Student: The target is a GIY-YIG domain-containing protein from Bradyrhizobium, and the site is a mostly helical surface combining segments near both ends of its chain. The binder is an antibody Fv.

Target sequence: MRGEPKAVKAKFGQLIRSPMVQFPNAGERLDVPRLQGVYIIYDPKGRVAHVGRTVRGKRGLHQRLSNHMQGKSSFVAKALDGKGSVLRGRYKYRFIEIKGNRLRAFLEAFAIGQLCPDHIGDGALLSE

Starting binder: VH: EVQLLESGGGVVQPGGSLRLSCAASGFTFSSYAMNWVRQAPGRGLEWVSAISTSGRTTYYADSVKGRFTISRDNSKNTLYLQMNSLRAEDTAVYYCAKDNIPNSEDLTDQVFDYWGQGTLVTVSS VL: DIVMTQSPLSLPVTPGEPASISCRSSQSVRILGSLSALDWYLQKPGQSPQLLIYLAFVQFSGVPDRFSGSGSGTDFTLKISRVEAEDVGVYYCMQSARLPITFGQGTRLEIK

In silico complex, binder last:
């Protein structure tokens, strides 16, 4: 338990200062690792639209961001009227690899509180 | 491993010109916004100018607008400051400073994670 | 322009005691959600400035744990829990929420 608040803050700093990547245009492939992590989605005006994390054992960040583009998420259902294609070529994201499930959950919760994203889905409030 | 090395300072008369350079190494220079910050002897820090990753966006403090020109050559990993019509109040140590967010064209929300050693500009008659 | 006001401007401290430096902005420096574009730098005698804290509260890599930052919006504090001799220098806050980027006047920390 000791050191967890410090570790969360350090990882948050790394996340918020990581590369900003645009969602791929139609016909282009999503180029993110299949690793476990935490991510931030930004709208075209640079506002924070969504913060999320991956679930251990799935195809990680690649699967999670692909689900958004395919309309298979609470975020897209509620914020984009189910139209995941709106993300392509317009929205941007950042991410960081976090191997431990506990740290990913704390980092996601901390990032949600700090960034106040426009969408807070059931997945962000409940462990995936 | 990140290094920033300013050069081109010296003594110049009022109305003169100098060109400062900042040689960068240890990071992908073209991915980061760059800044000039100055410090007059015995005084505090004053931000002078910034340039975006591509060089397409620049901004200047009012005190130097119209007299100083910031530029960069990403092929040479070098930041420049052309200083014209120099005045006594431009006397300062000039630092280059690197933003820590990669791939941003926005000059706001900068964090200066690395600074050069500075180069002294003295404007005296 | 956003004016950054530090207090105190001179801060004599006994080694081992805590220190606290205030920085106030004339306008909000908030950028995203509750985040503020407020950084703290230390300039040791004869050296270039070095980053201590960014986003008001995030320690830069390699900065000792005795340094911490807090605050949001317009009111910010840098704390040193136990001052050491190597902490001598001038501390500056900086905002980058709006251009032009502006610094506080500096707080000179000295061992008394």
């Amino acid at each position: 338990m000791r050191g967890e608040p410090k570790a969360v803050k350090a990882k948050f700093g790394q996340l918020i200062r990581s590369p900003m990547v645009q969602f791929p245009n139609a016909g282009e492939r999503l180029d993110v690792p299949r690793l476990q992590g935490v991510y931030i989605i930004y709208d075209p005006k640079g506002r924070v639209a969504h913060v999320g994390r991956t679930v251990r054992g799935k195809r990680g960040l690649h699967q999670r961001l692909s689900n958004h583009m395919q309309g298979k998420s609470s975020f897209v259902a509620k914020a984009l009227d189910g139209k995941g294609s709106v993300l392509r070529g317009r929205y941007k994201y950042r991410f960081i690899e976090i191997k431990g499930n506990r740290l990913r959950a704390f980092l996601e919760a901390f990032a949600i509180g700090q960034l106040c994203p426009d969408h807070i889905g059931d997945g962000a409030l409940l462990s995936e | 491993e990140v290094q920033l090395l300013e050069s081109g300072g010296g003594v110049v008369q009022p109305g003169g010109s100098l060109r400062l350079s900042c040689a960068a190494s240890g990071f992908t220079f073209s991915s980061y916004a760059m800044n000039w910050v100055r410090q007059a002897p015995g005084r505090g820090l004053e931000w002078v100018s910034a340039i975006s990753t591509s060089g397409r966006t620049t901004y200047y403090a009012d005190s130097v607008k119209g007299r100083f020109t910031i530029s960069r050559d990403n092929s040479k990993n070098t930041l420049y400051l052309q200083m014209n019509s120099l005045r006594a109040e431009d006397t300062a140590v000039y630092y280059c400073a690197k933003d820590n967010i990669p791939n941003s064209e926005d000059l706001t929300d900068q964090v200066f994670d690395y600074w050069g050693q500075g180069t002294l500009v003295t404007v005296s008659s | 322009d956003i004016v950054m006001t530090q207090s105190p401007l001179s801060l004599p401290v006994t080694p081992g005691e805590p220190a606290s430096i205030s920085c106030r902005s004339s306008q909000s420096v908030r950028i995203l959600g509750s985040l503020s574009a407020l950084d703290w730098y230390l300039q040791k005698p004869g050296q270039s400035p070095q980053l201590l804290i960014y986003l008001a509260f995030v320690q830069f890599s390699g900065v000792p744990d005795r340094f911490s930052g807090s605050g949001s919006g317009t009111d910010f504090t840098l704390k040193i829990s136990r001052v050491e001799a190597e902490d001598v220098g001038v501390y500056y806050c900086m905002q980058s929420a709006r251009l032009p980027i502006t610094f506080g006047q500096g707080t000179r920390l000295e061992i008394k």

How do they meet?

Tutor: Every structure and outcome here comes from computation, not from experiment. HC and LC mark the binder's heavy and light chains, each numbered sequentially rather than by an antibody scheme. CDR-H3 gathers around target R17, while CDR-L1 and CDR-L2 cover target F12, G13, I16, F110, Q114 and L115. In the framework, LC D65 forms a salt bridge with target K6.

Student: What does LC S34D/L35S do?

Tutor: The modelled interaction gets much weaker. LC S34 hydrogen-bonds to the backbone and side chain of target Q114, and LC L35 rests against target F12, I16, Q114 and L115. The variant cannot be placed reliably, but putting charge and polarity beside this greasy patch plausibly costs packing.

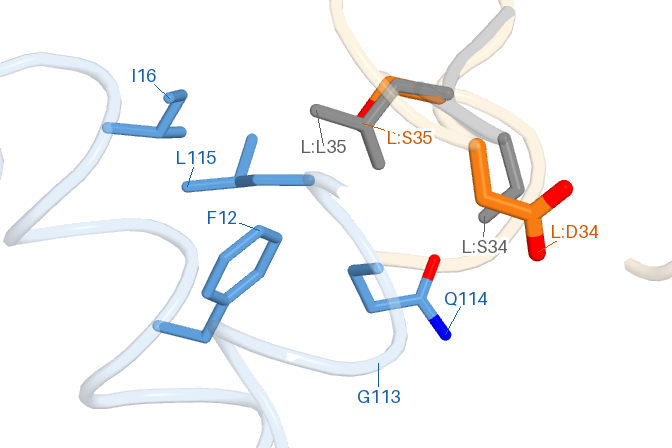
LC S34D/L35S overlaid on the earlier pose near target F12, I16, Q114 and L115, with old side chains gray, new ones orange and target residues blue. The close-ups each come from a single predicted structure, whose polar contacts are dashed; only those that persist from model to model count as bonds in the text.

Student: And HC D109E?

Tutor: It is predicted to destabilize the complex greatly. HC D109 makes a salt bridge with target R17, and the variant has no dependable pose. Glutamate keeps the charge but is longer, so geometry probably matters here.

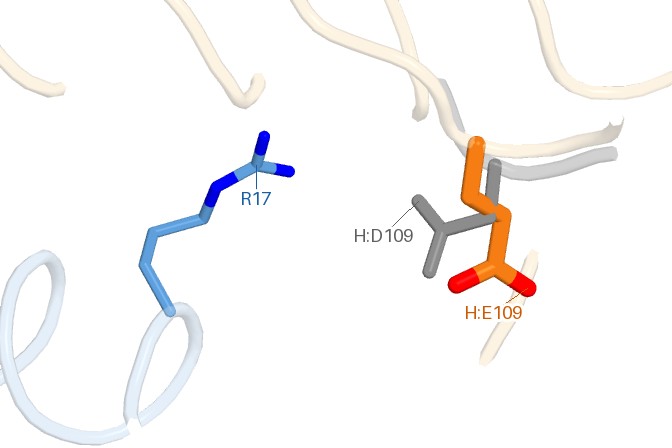
HC D109E beside target R17.

Student: What about HC D109N with LC L35W?

Tutor: Predicted binding is about the same, so the start remains the working design. HC N109 touches target R17 without the salt bridge. LC W35 loses target L115, reaches target K9, G13 and F110, and hydrogen-bonds to Q114. The pose shifts, adding contacts for HC I101 and LC L32 while removing some for HC N100, P102 and V111. Gains and losses may cancel.

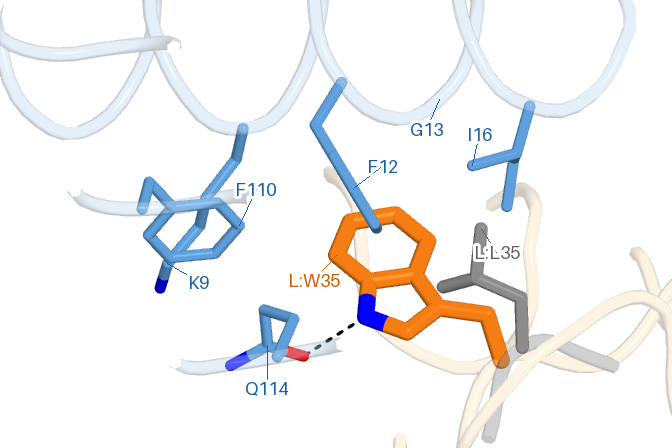
LC L35W near target F12, I16, F110 and Q114, with the old binder overlaid on the new pose.

Student: How does HC I101T/V111I fare?

Tutor: The calculation has no real preference, and neither swap is kept. Both original residues lie against target R17. Threonine trades that packing for a hydrogen bond, while the new isoleucine preserves the valine's contact.

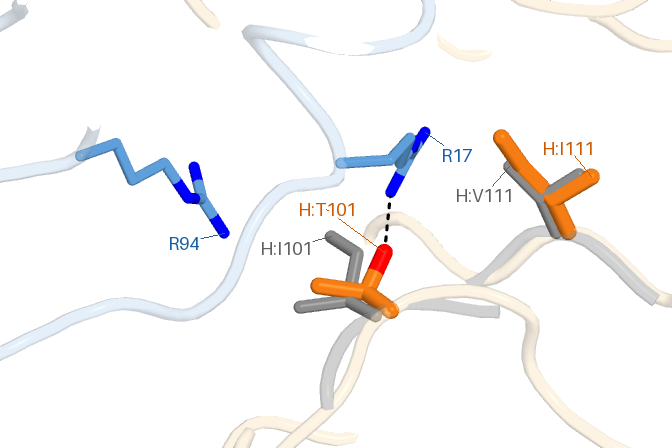
HC I101T/V111I near target R17 and R94.

Student: What happens with LC G33L?

Tutor: It is expected to hurt badly. This CDR-L1 glycine only grazes target Q114, L115 and C116, and the variant's placement is uncertain. Leucine may lack room, or the loop may need a backbone shape that glycine adopts more easily.

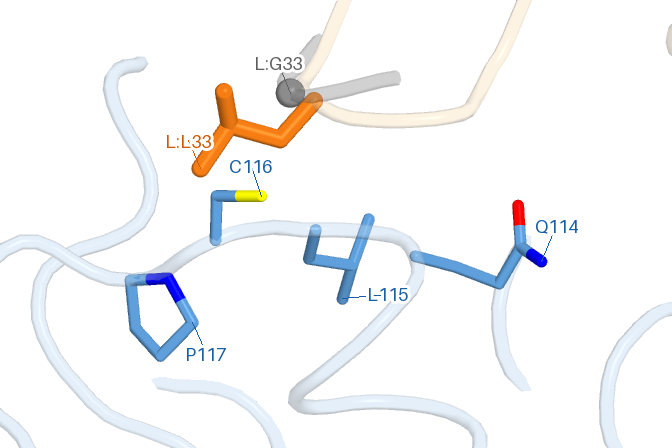
LC G33L overlaid on the earlier pose beside target Q114, L115 and C116.

Student: And LC V58F, in CDR-L2?

Tutor: That variant is predicted to bind far more weakly. Valine sits against target G13, where the absence of a side chain lets the binder approach the helix closely. No trustworthy pose emerges with phenylalanine, whose ring is probably too bulky there.

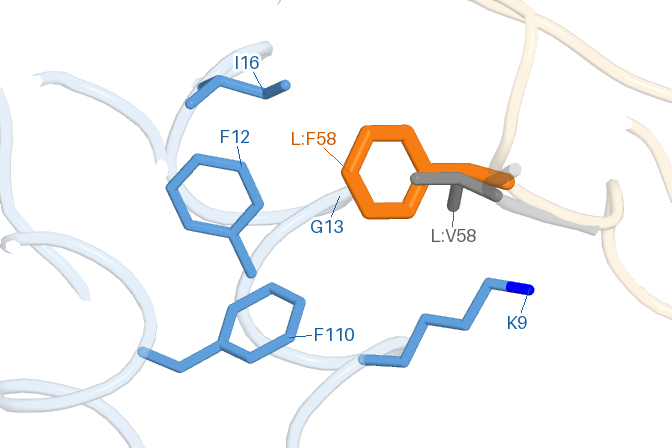
LC V58F near target K9, F12, G13 and I16.

Student: What comes of HC N100Q/D109Y?

Tutor: The calculation strongly disfavors it. Originally, HC N100 touches and hydrogen-bonds to target R17, while HC D109 pairs with its charge. Lengthening one and replacing the other with a neutral ring may disrupt this arrangement, but the new contacts are unclear and neither swap can be blamed alone.

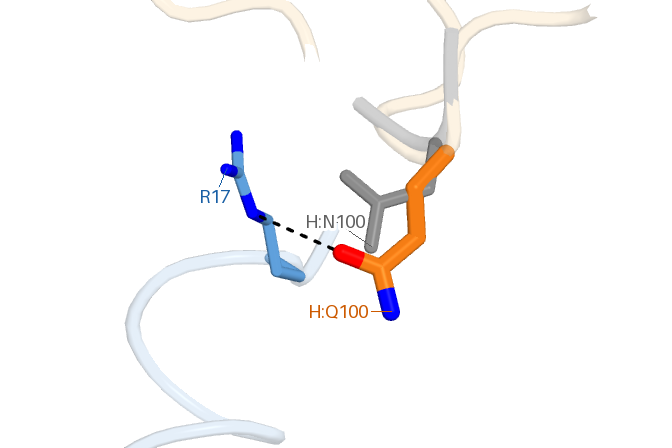
HC N100Q beside target R17.

Student: What about HC N100D?

Tutor: The modelled interaction gets stronger, and this becomes the working design. The asparagine's hydrogen bond and packing give way to a salt bridge with target R17. Aspartate is nearly the same size, so it likely adds a complementary charge, alongside HC D99 and D109, without needing more room.

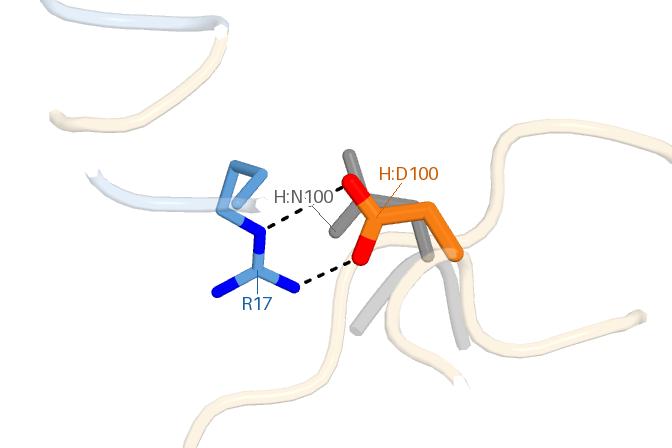
HC N100D beside target R17.

Student: And HC T58I/P102E on that background?

Tutor: Predicted binding hardly moves, so the working design stays. HC position 58, in CDR-H2, has no consistent target contact either way, and the glutamate leans on target P19 as the proline does.

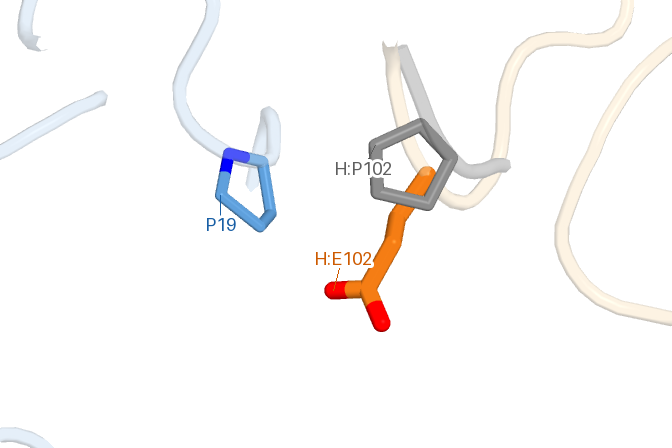
HC P102E beside target P19.

Student: How about HC P102K with LC F60Y?

Tutor: The pair is predicted to stabilize the complex, and both swaps carry forward. Lysine keeps the contact with target P19, and HC D100 gains packing against target R17. Neither ring at LC position 60 steadily touches the target. These contacts do not clearly explain the gain or show which swap supplies it.

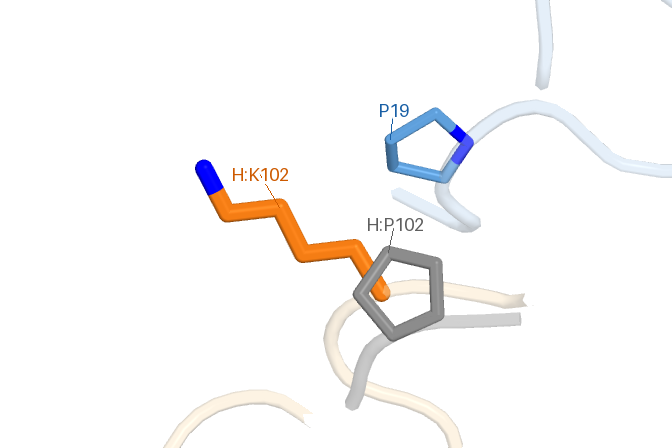
HC P102K beside target P19.

Student: What does HC I101Q with LC A97V do?

Tutor: It is favored by the calculation, and both join the working design. Glutamine retains the packing against target R17 and adds a hydrogen bond to its backbone, although HC K102 loses contact with target P19. LC position 97 has no lasting target contact before or after. The new bond is a plausible cause, but no variant isolates it.

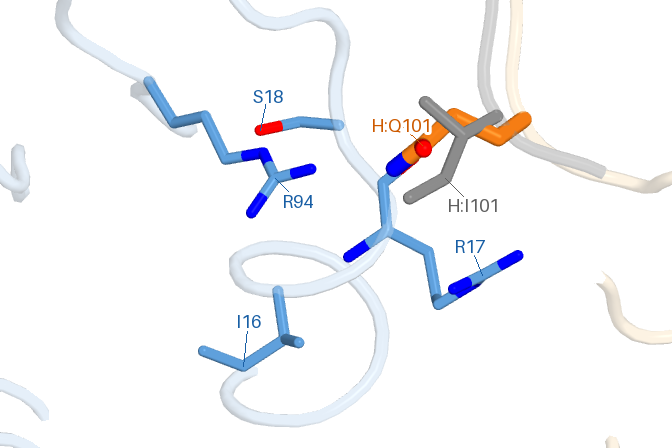
HC I101Q near target I16, R17, S18 and R94.

Student: And LC L35F?

Tutor: Predicted binding becomes much weaker. Leucine fits against target F12, I16, Q114 and L115, whereas phenylalanine yields no reliable pose. Size alone seems an insufficient explanation, since the larger tryptophan is tolerated alongside HC D109N in a shifted pose. Shape and context may matter more.

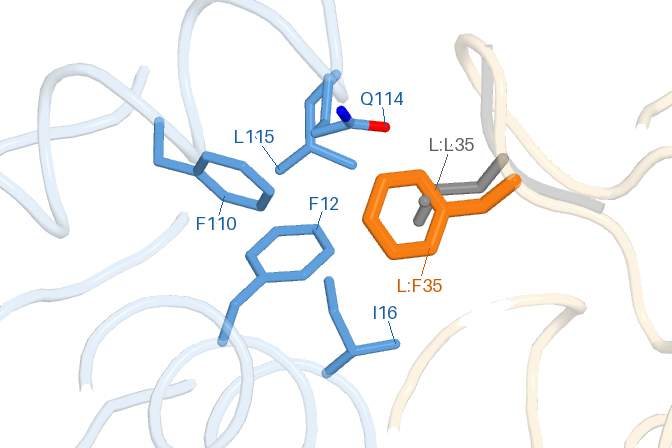
LC L35F overlaid on the earlier pose near target F12, I16, Q114 and L115.

Student: What about LC F57Y?

Tutor: This swap is expected to hurt and is left out. Phenylalanine contacts target K9, F12, F110 and Q114. Tyrosine keeps K9 and F110, loses F12, and exchanges packing on Q114 for a hydrogen bond, while HC K102 regains target P19. Accommodating the hydroxyl may cost more in packing than the bond returns.

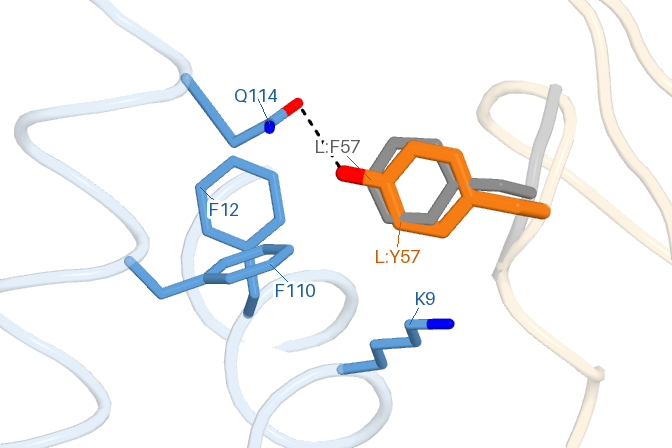
LC F57Y among target K9, F12, F110 and Q114.

Student: And LC Y54S?

Tutor: It is predicted to destabilize the complex severely. This framework tyrosine lies against target G13 and R17, while serine makes no steady contact, probably because it is too short to reach.

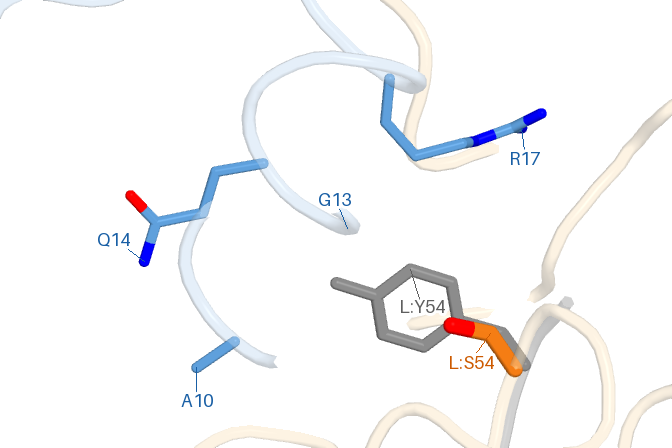
LC Y54S near target A10, G13, Q14 and R17.

Student: Which design comes out best overall?

Tutor: The one carrying HC N100D/I101Q/P102K and LC F60Y/A97V. It is predicted to bind far more tightly than the start, with a confidently modelled interface.

Final binder: VH: EVQLLESGGGVVQPGGSLRLSCAASGFTFSSYAMNWVRQAPGRGLEWVSAISTSGRTTYYADSVKGRFTISRDNSKNTLYLQMNSLRAEDTAVYYCAKDDQKNSEDLTDQVFDYWGQGTLVTVSS VL: DIVMTQSPLSLPVTPGEPASISCRSSQSVRILGSLSALDWYLQKPGQSPQLLIYLAFVQYSGVPDRFSGSGSGTDFTLKISRVEAEDVGVYYCMQSVRLPITFGQGTRLEIK

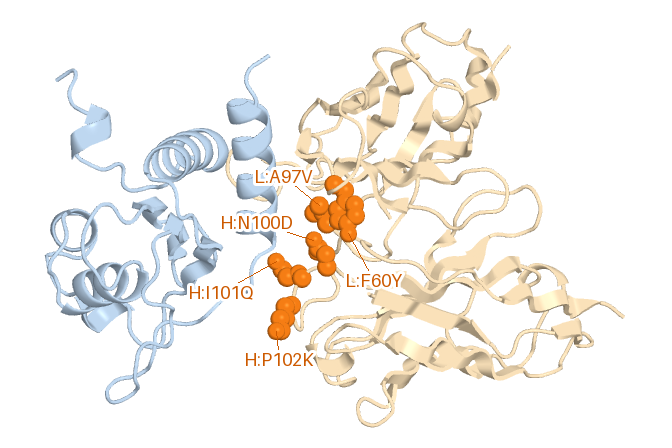
The whole final complex, with the target pale blue, the binder pale orange and side chains that differ from the start as orange spheres.

Student: So what does this target want from a binder?

Tutor: The predictions favor short acidic side chains around target R17, with aspartates at HC 99, 100 and 109. HC V111 and LC Y54 pack against that arginine, and HC Q101 reaches its backbone, though the glutamine's benefit is seen only in a paired swap.

On the neighboring hydrophobic patch, they favor leucine at LC 35 and phenylalanine at LC 57, with glycine at LC 33, a compact valine at LC 58, and LC S34 hydrogen-bonding to target Q114.

They argue against adding bulk at LC 33 or 58, cutting LC Y54 down to serine, or making LC 34 acidic together with a small polar residue at LC 35. Even the conservative-looking HC D109E, LC L35F and LC F57Y weaken predicted binding, so preserve shape as well as chemistry at those positions.